# An antibody Fv against an ArsR-type helix-turn-helix protein

The surface this Fv covers is mostly helical, with a short loop and a pair of strands alongside. It belongs to an HTH arsR-type domain-containing protein from Pseudomonadota. The heavy chain (HC) lies mainly over the helices, and the light chain (LC) over the loop and strands. Every structure and binding effect described here is a computational prediction, not a measurement.

Target sequence: MTFRKTISSDIAQCSTSSHGAATDVLALSQSDVAVLAETFRLLGDQSRLKILLHCMRGSVAVGDIADSLDLSQSLVSHHLRLLRGARLVRGERQSKHIFYGIADQHVSQVLQDMASHISEDRSDD

Starting Fv: VH: QVQLVQSGAEVKKPGSSVKVSCKASGYSFKLSSIHWVRQAPGQGLEWMGIIEILIEGTYYNQRFKGRVTITADESTSTAYMELSSLRSEDTAVYYCAREPSLGSNFFYWGQGTLVTVSS VL: DIVMTQTPLSLSVTPGQPASISCRSSQSLPFKDETNYLHWYLQKPGQSPQLLIYKVSNRASGVPDRFSGSGSGTDFTLKISRVEAEDVGVYYCMQSMRAPYTFGQGTKLEIK

Modelled complex:
Amino acid sequence: MTFRKTISSDIAQCSTSSHGAATDVLALSQSDVAVLAETFRLLGDQSRLKILLHCMRGSVAVGDIADSLDLSQSLVSHHLRLLRGARLVRGERQSKHIFYGIADQHVSQVLQDMASHISEDRSDD
Amino acid sequence: QVQLVQSGAEVKKPGSSVKVSCKASGYSFKLSSIHWVRQAPGQGLEWMGIIEILIEGTYYNQRFKGRVTITADESTSTAYMELSSLRSEDTAVYYCAREPSLGSNFFYWGQGTLVTVSS
Amino acid sequence: DIVMTQTPLSLSVTPGQPASISCRSSQSLPFKDETNYLHWYLQKPGQSPQLLIYKVSNRASGVPDRFSGSGSGTDFTLKISRVEAEDVGVYYCMQSMRAPYTFGQGTKLEIK
Repeated sequence: MTFRKTISSDIAQCSTSSHGAATDVLALSQSDVAVLAETFRLLGDQSRLKILLHCMRGSVAVGDIADSLDLSQSLVSHHLRLLRGARLVRGERQSKHIFYGIADQHVSQVLQDMASHISEDRSDD
Repeated sequence: QVQLVQSGAEVKKPGSSVKVSCKASGYSFKLSSIHWVRQAPGQGLEWMGIIEILIEGTYYNQRFKGRVTITADESTSTAYMELSSLRSEDTAVYYCAREPSLGSNFFYWGQGTLVTVSS
Repeated sequence: DIVMTQTPLSLSVTPGQPASISCRSSQSLPFKDETNYLHWYLQKPGQSPQLLIYKVSNRASGVPDRFSGSGSGTDFTLKISRVEAEDVGVYYCMQSMRAPYTFGQGTKLEIK
């Protein structure tokens, strides 16, 4: 059904859409690879990436994101739409506001791993 | 491992400002999120705000109504919290705190800085 | 702002006995999943707060397994299966799902 249960660091035990492993990279179809490539392309915009990273702090309203990053609300809304379409964030309406947060632990983990990676390379200089 | 070392205790008069420093060591400062939390004598904990250094983002608790400013100096790996228009109820221990990884949202704390505002 | 309410505010426990502290949020935290940003800290006398439990149920490094956390939605619990003398201090829950981040009032644990 949903891939809410993908993989994760939980690869050892959680897999219902593949045989025994949550994701086998060698099992991805060409169309899956195209989706993955487009997902990473979306992360290449600096403002959009800053918005995504900010959403790792829990749920935030559009106005708070705009204030924190000194961006217009219309630009933030535009990027959030793209991120939500790519399943990198999810939105929840509460009263008159939509709050956005990171879509799942997999997205969070990829961002954390990449941040750690660039930090480790710095120590070599 | 990771250490947060704060500046020493301060005594201030009402209406003045205080700037508390928080020097970080043992990790990448650029990738850090530094929070500020205070605790009045005999009271609980109150979150004041955050600076996210990599994305140049700040966010403040509206309770302080523009009296708080959080900054960082990457060249010294030091974050600062400045509180202006001090009142006697601002007497508290001020903590800086960091997250162990981006987006983890839970804290490892500095040793605290007592700020006393005497009327 | 999300208000966090702890009960009890004070707890006196005989060594070796269990203890339980409740934390309730004034509204359901957004995004109902296992990953609620609800954390527990212990502030021992004269010390800075230290992390005990993060994201509801995960013990921080070095925290004994007699500490456990559970809950979801608006209701969260910290349990100590066997209280020891070094467990004295004030326990705080904190939500970090939505800024401003907020703490419970604290629960003071004492040994009888």

Numbering is sequential along each chain. Binder residues carry HC or LC, and residues without a prefix are the target's.

## CDR-H2 against the helices

The first candidate carries HC I55Q. With it in place, predicted binding is weaker than for the starting design. The isoleucine lies against K50, L53, H54 and L69, whereas glutamine keeps only L53. HC E52 gains packing on H54, but HC Y59 loses its hydrogen bond to D64. A polar amide is probably a poor substitute for branched hydrocarbon on this patch, and the starting design remains the current lead.

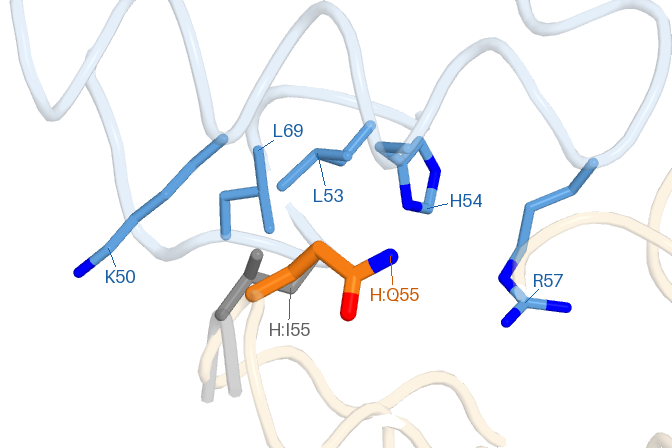
HC I55Q beside K50, L53, H54 and L69, with the old side chain in gray, the new one in orange and target residues in blue. Throughout, dashed lines are the polar contacts of just the one model drawn; some don't hold up in repeat predictions, and the text doesn't count them.

Next is HC G57A, which on this prediction would make binding stronger. Glycine only grazes S68 and L69, while alanine packs against both. The added methyl seems to fill a small gap, and may also steady the loop. The HC T58 backbone gives up a hydrogen bond to S68, though their main chains stay paired, and LC Y101 loses its bond to the backbone of target R57. This candidate becomes the current lead.

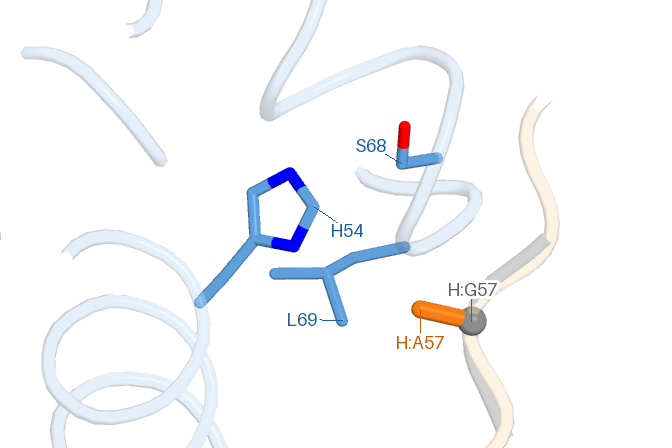
HC G57A with target H54, S68 and L69.

The binder bearing HC T58R is predicted to engage the target about as tightly as the current lead does. Threonine and arginine make the same main-chain hydrogen bond with the S68 backbone, which plausibly explains why the exchange matters so little. The threonine stays.

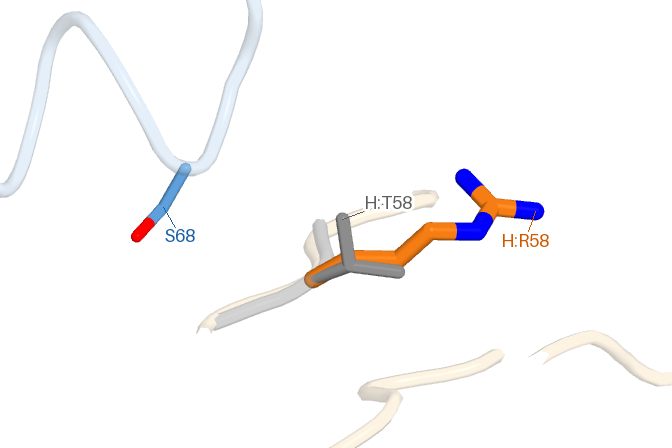
HC T58R next to target S68.

## Around the central loop and its flanks

If the binder takes on HC L31Y and LC Y101R, its engagement is expected to be severely impaired. In CDR-H1, the leucine rests on A115 and S119, and the tyrosine shifts to I118 and S119. In CDR-L3, LC Y101 hydrogen-bonds to R57 in the current lead, while the new arginine bonds to that residue's backbone. HC N105 loses its whole hold on R57, although LC E34 picks up Q105. Bringing a positive charge up to R57 may be the trouble, but neither mutation is tested alone. Both are dropped.

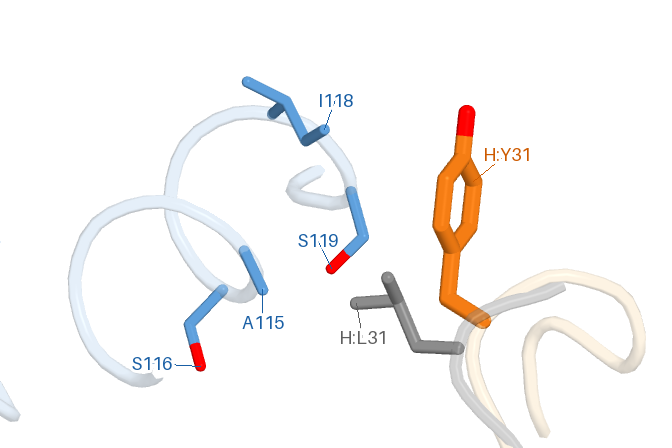
HC L31Y with target A115, S116, I118 and S119.

The following candidate pairs HC T58P with LC P30H, and the calculation places it far below the current lead. Beforehand, HC T58 pairs with the S68 backbone and LC P30 leans on S59. Afterwards, the Fv cannot be positioned reliably, so there are no new contacts to read. Proline has no amide hydrogen to donate and could disrupt the main-chain pairing, while removing the LC proline could loosen CDR-L1. Either might be responsible, and neither is kept.

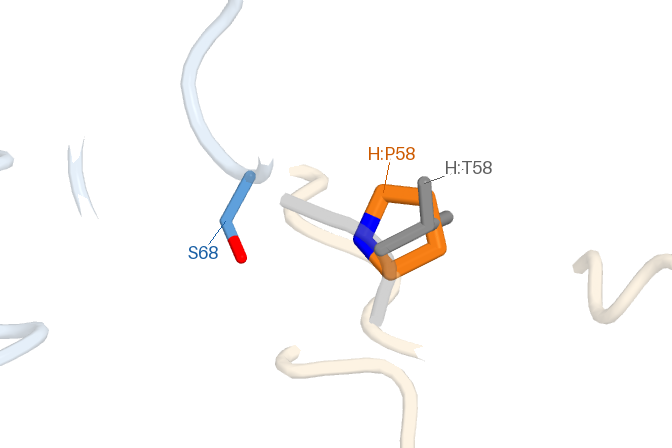
HC T58P next to target S68.

With HC L102R in place, modelled binding is much weaker than for the current lead. This CDR-H3 leucine hydrogen-bonds to Q112 through its backbone, and in the starting model it also touches M56 and A115. The arginine candidate yields no trustworthy complex. Since arginine could make the same backbone bond, I suspect its length and charge are unwelcome beside that nonpolar surface and R57. The leucine is retained.

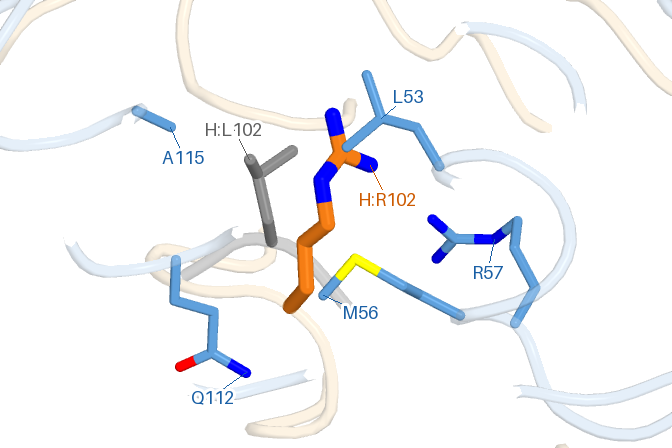
HC L102R laid onto the earlier design's pose, with target M56, R57, Q112 and A115.

## The strand face and the helical patch

On this prediction, LC F31R would make binding weaker. The phenylalanine spreads across S59, R90, G91, E92, Y100 and G101, and its backbone hydrogen-bonds to E92. Arginine gives all that up and puts its charge near R90. HC T58 regains a bond to S68, while LC Y101 loses its bond to R57. Lost packing together with repulsion is the natural reading, and the mutation is set aside.

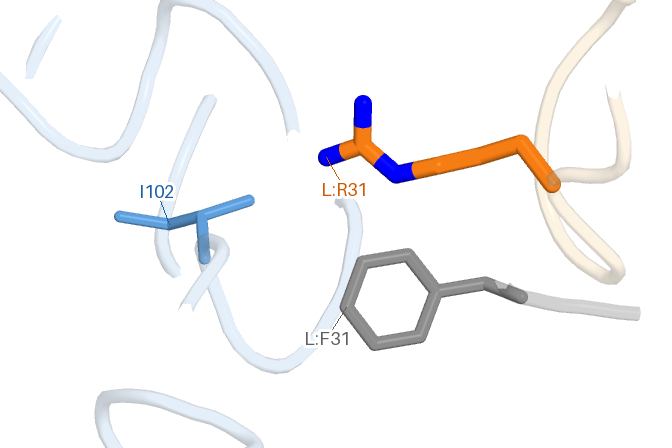
LC F31R with the old binder laid onto the new pose, showing target I102.

The candidate bearing HC A57M and HC Y59F is computed to engage the target far less tightly than the current lead does. The alanine sits against S68 and L69 and the tyrosine against D64, but the mutant has no dependable placement. Methionine may overfill a space that suits a methyl, and phenylalanine lacks the hydroxyl that could bond to D64. The effects cannot be separated, and the current lead stands.

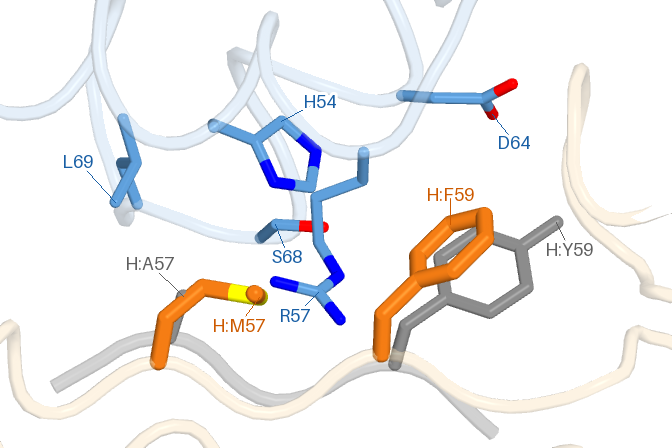
HC A57M and HC Y59F with target H54, R57, D64, S68 and L69.

If the binder takes on HC I55W, its engagement is predicted to be greatly impaired. Isoleucine fits among K50, L53, H54 and L69, whereas with tryptophan the binding mode becomes uncertain. Taken with the glutamine result, this suggests that the site needs a side chain both nonpolar and modest in size. The isoleucine stays.

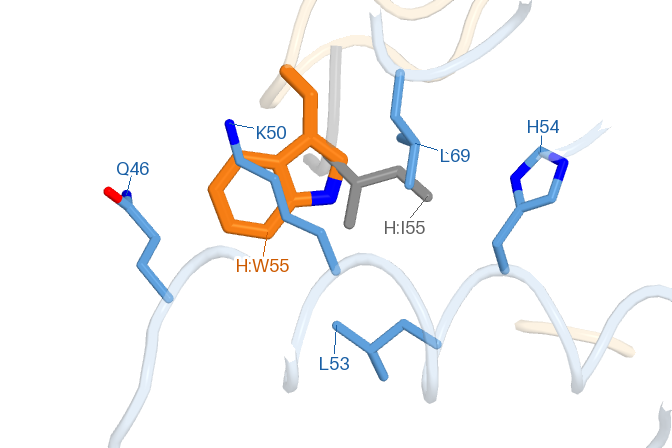
HC I55W among target Q46, K50, L53, H54 and L69.

Another candidate combines HC A57M with LC F31Y, and the prediction puts it far below the current lead. The model is too uncertain to say what replaces the alanine's packing on S68 and L69, or the ring's on the strands. Both candidates with HC A57M fare badly, which casts suspicion on the methionine, but the added hydroxyl could also be hard to accommodate. Neither mutation goes forward.

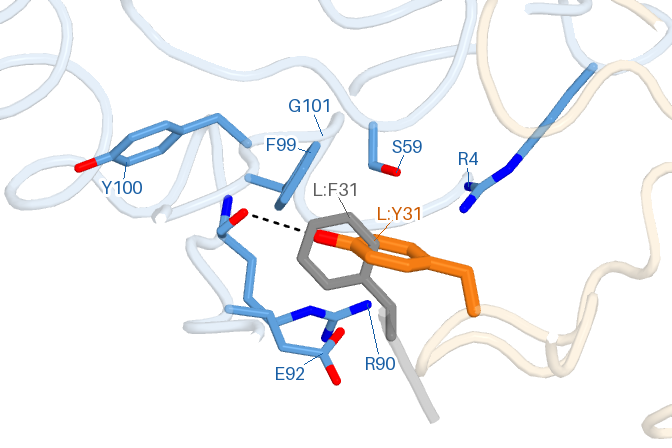
LC F31Y with target S59, R90, E92, F99, Y100 and G101.

## The R57 to S59 segment

With HC G103R and HC N105V in place, predicted binding is far weaker than for the current lead. The glycine only brushes M56 and R57, but the asparagine packs against R57 and hydrogen-bonds to its side chain and backbone. Neither replacement keeps a consistent contact with the target, and LC Y101 also lets go of R57. New contacts from HC S104 to R57 and from HC T58 to S68 apparently do not compensate. Stripping polar partners from R57 is a likely cost, as is forcing arginine into a glycine position. The pair is discarded.

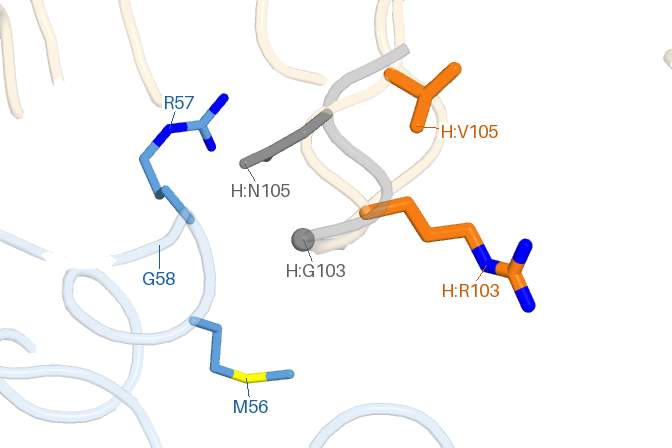
HC N105V and HC G103R with target M56, R57 and G58.

On this prediction, HC S33D together with LC M97L would make binding stronger. Where serine offers R57 a hydrogen bond, aspartate packs against it and forms a salt bridge. The leucine keeps the methionine's main-chain bond and packing with S59, but not its contact with G58. Nearby, LC R98 settles against S59 and LC K32 against R90, while R90 loses its packing with LC F31 and its salt bridge with LC D33. The new charge pair at R57 is an attractive explanation, though no candidate isolates it. Both mutations enter the current lead.

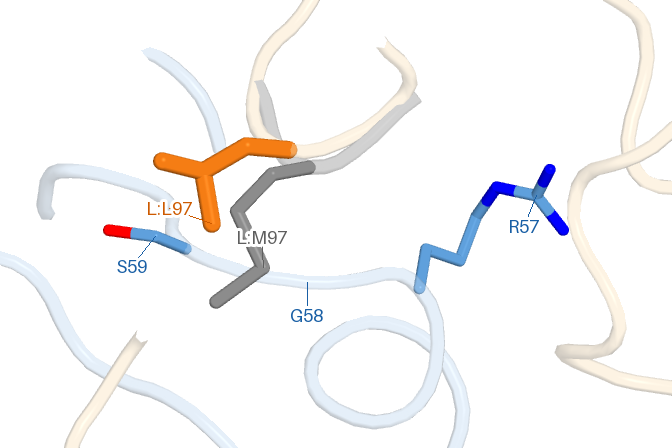
LC M97L with target R57, G58 and S59.

## The CDR-L1 edge

The binder bearing HC T58R and LC K32S is predicted to engage the target more tightly than the current lead does. The arginine again preserves the backbone pairing with S68. The lysine lies against R90 and E92, with its charge close to that of R90, and serine keeps the R90 contact without the charge. Because HC T58R alone makes little difference, relief of repulsion is the likelier cause, although that comparison comes from an earlier lead. Both mutations are carried forward.

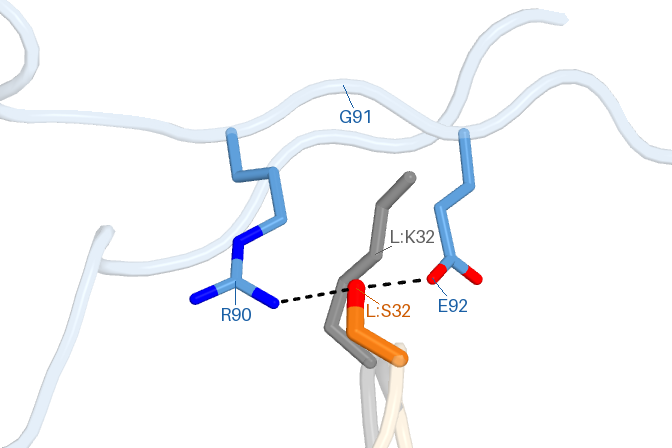
LC K32S with target R90, G91 and E92.

If the binder takes on LC T35S, its predicted engagement is essentially preserved. Threonine scarcely reaches Q105, and serine forms a hydrogen bond to it. The bond brings no evident benefit, perhaps because it merely replaces one to water. The mutation is not adopted.

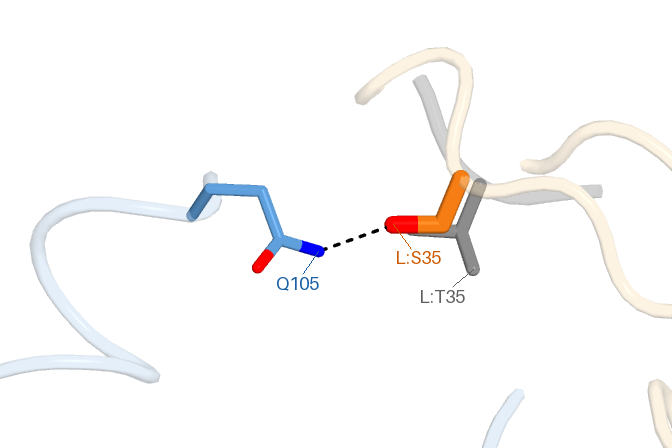
LC T35S next to target Q105.

## The interface as a whole

The best design carries HC S33D, HC G57A, HC T58R, LC K32S and LC M97L. Its predicted binding is far better than that of the starting Fv, and its interface is modelled with confidence.

Final Fv: VH: QVQLVQSGAEVKKPGSSVKVSCKASGYSFKLSDIHWVRQAPGQGLEWMGIIEILIEARYYNQRFKGRVTITADESTSTAYMELSSLRSEDTAVYYCAREPSLGSNFFYWGQGTLVTVSS VL: DIVMTQTPLSLSVTPGQPASISCRSSQSLPFSDETNYLHWYLQKPGQSPQLLIYKVSNRASGVPDRFSGSGSGTDFTLKISRVEAEDVGVYYCMQSLRAPYTFGQGTKLEIK

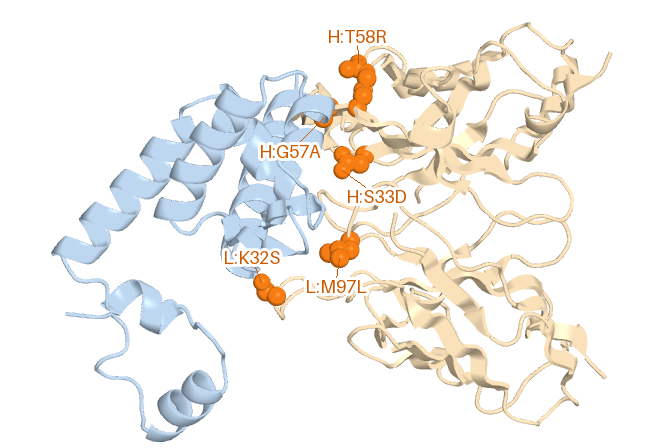
The final complex, with the target in pale blue, the binder in pale orange and side chains that differ from the start as orange spheres.

The predictions favor surrounding target R57 with acidic and polar partners: salt bridges from HC D33 and HC E99, and hydrogen bonds from HC H35, HC N105 and LC Y101. On the helices they favor closely fitted nonpolar groups, with branched HC I55 against L53 and its neighbors, and small HC A57 against S68 and L69. On the strands they favor the flat ring of LC F31, with a small neutral residue such as LC S32 beside R90.

HC R58 and LC L97 pair with the target backbone through their own, so their side chains appear to have some latitude, though proline at HC position 58 is suspect. The models otherwise argue against extra bulk at HC positions 55 and 57, polarity at HC position 55, taking hydrogen-bond partners away from target R57, and placing positive charge close to R57 or R90.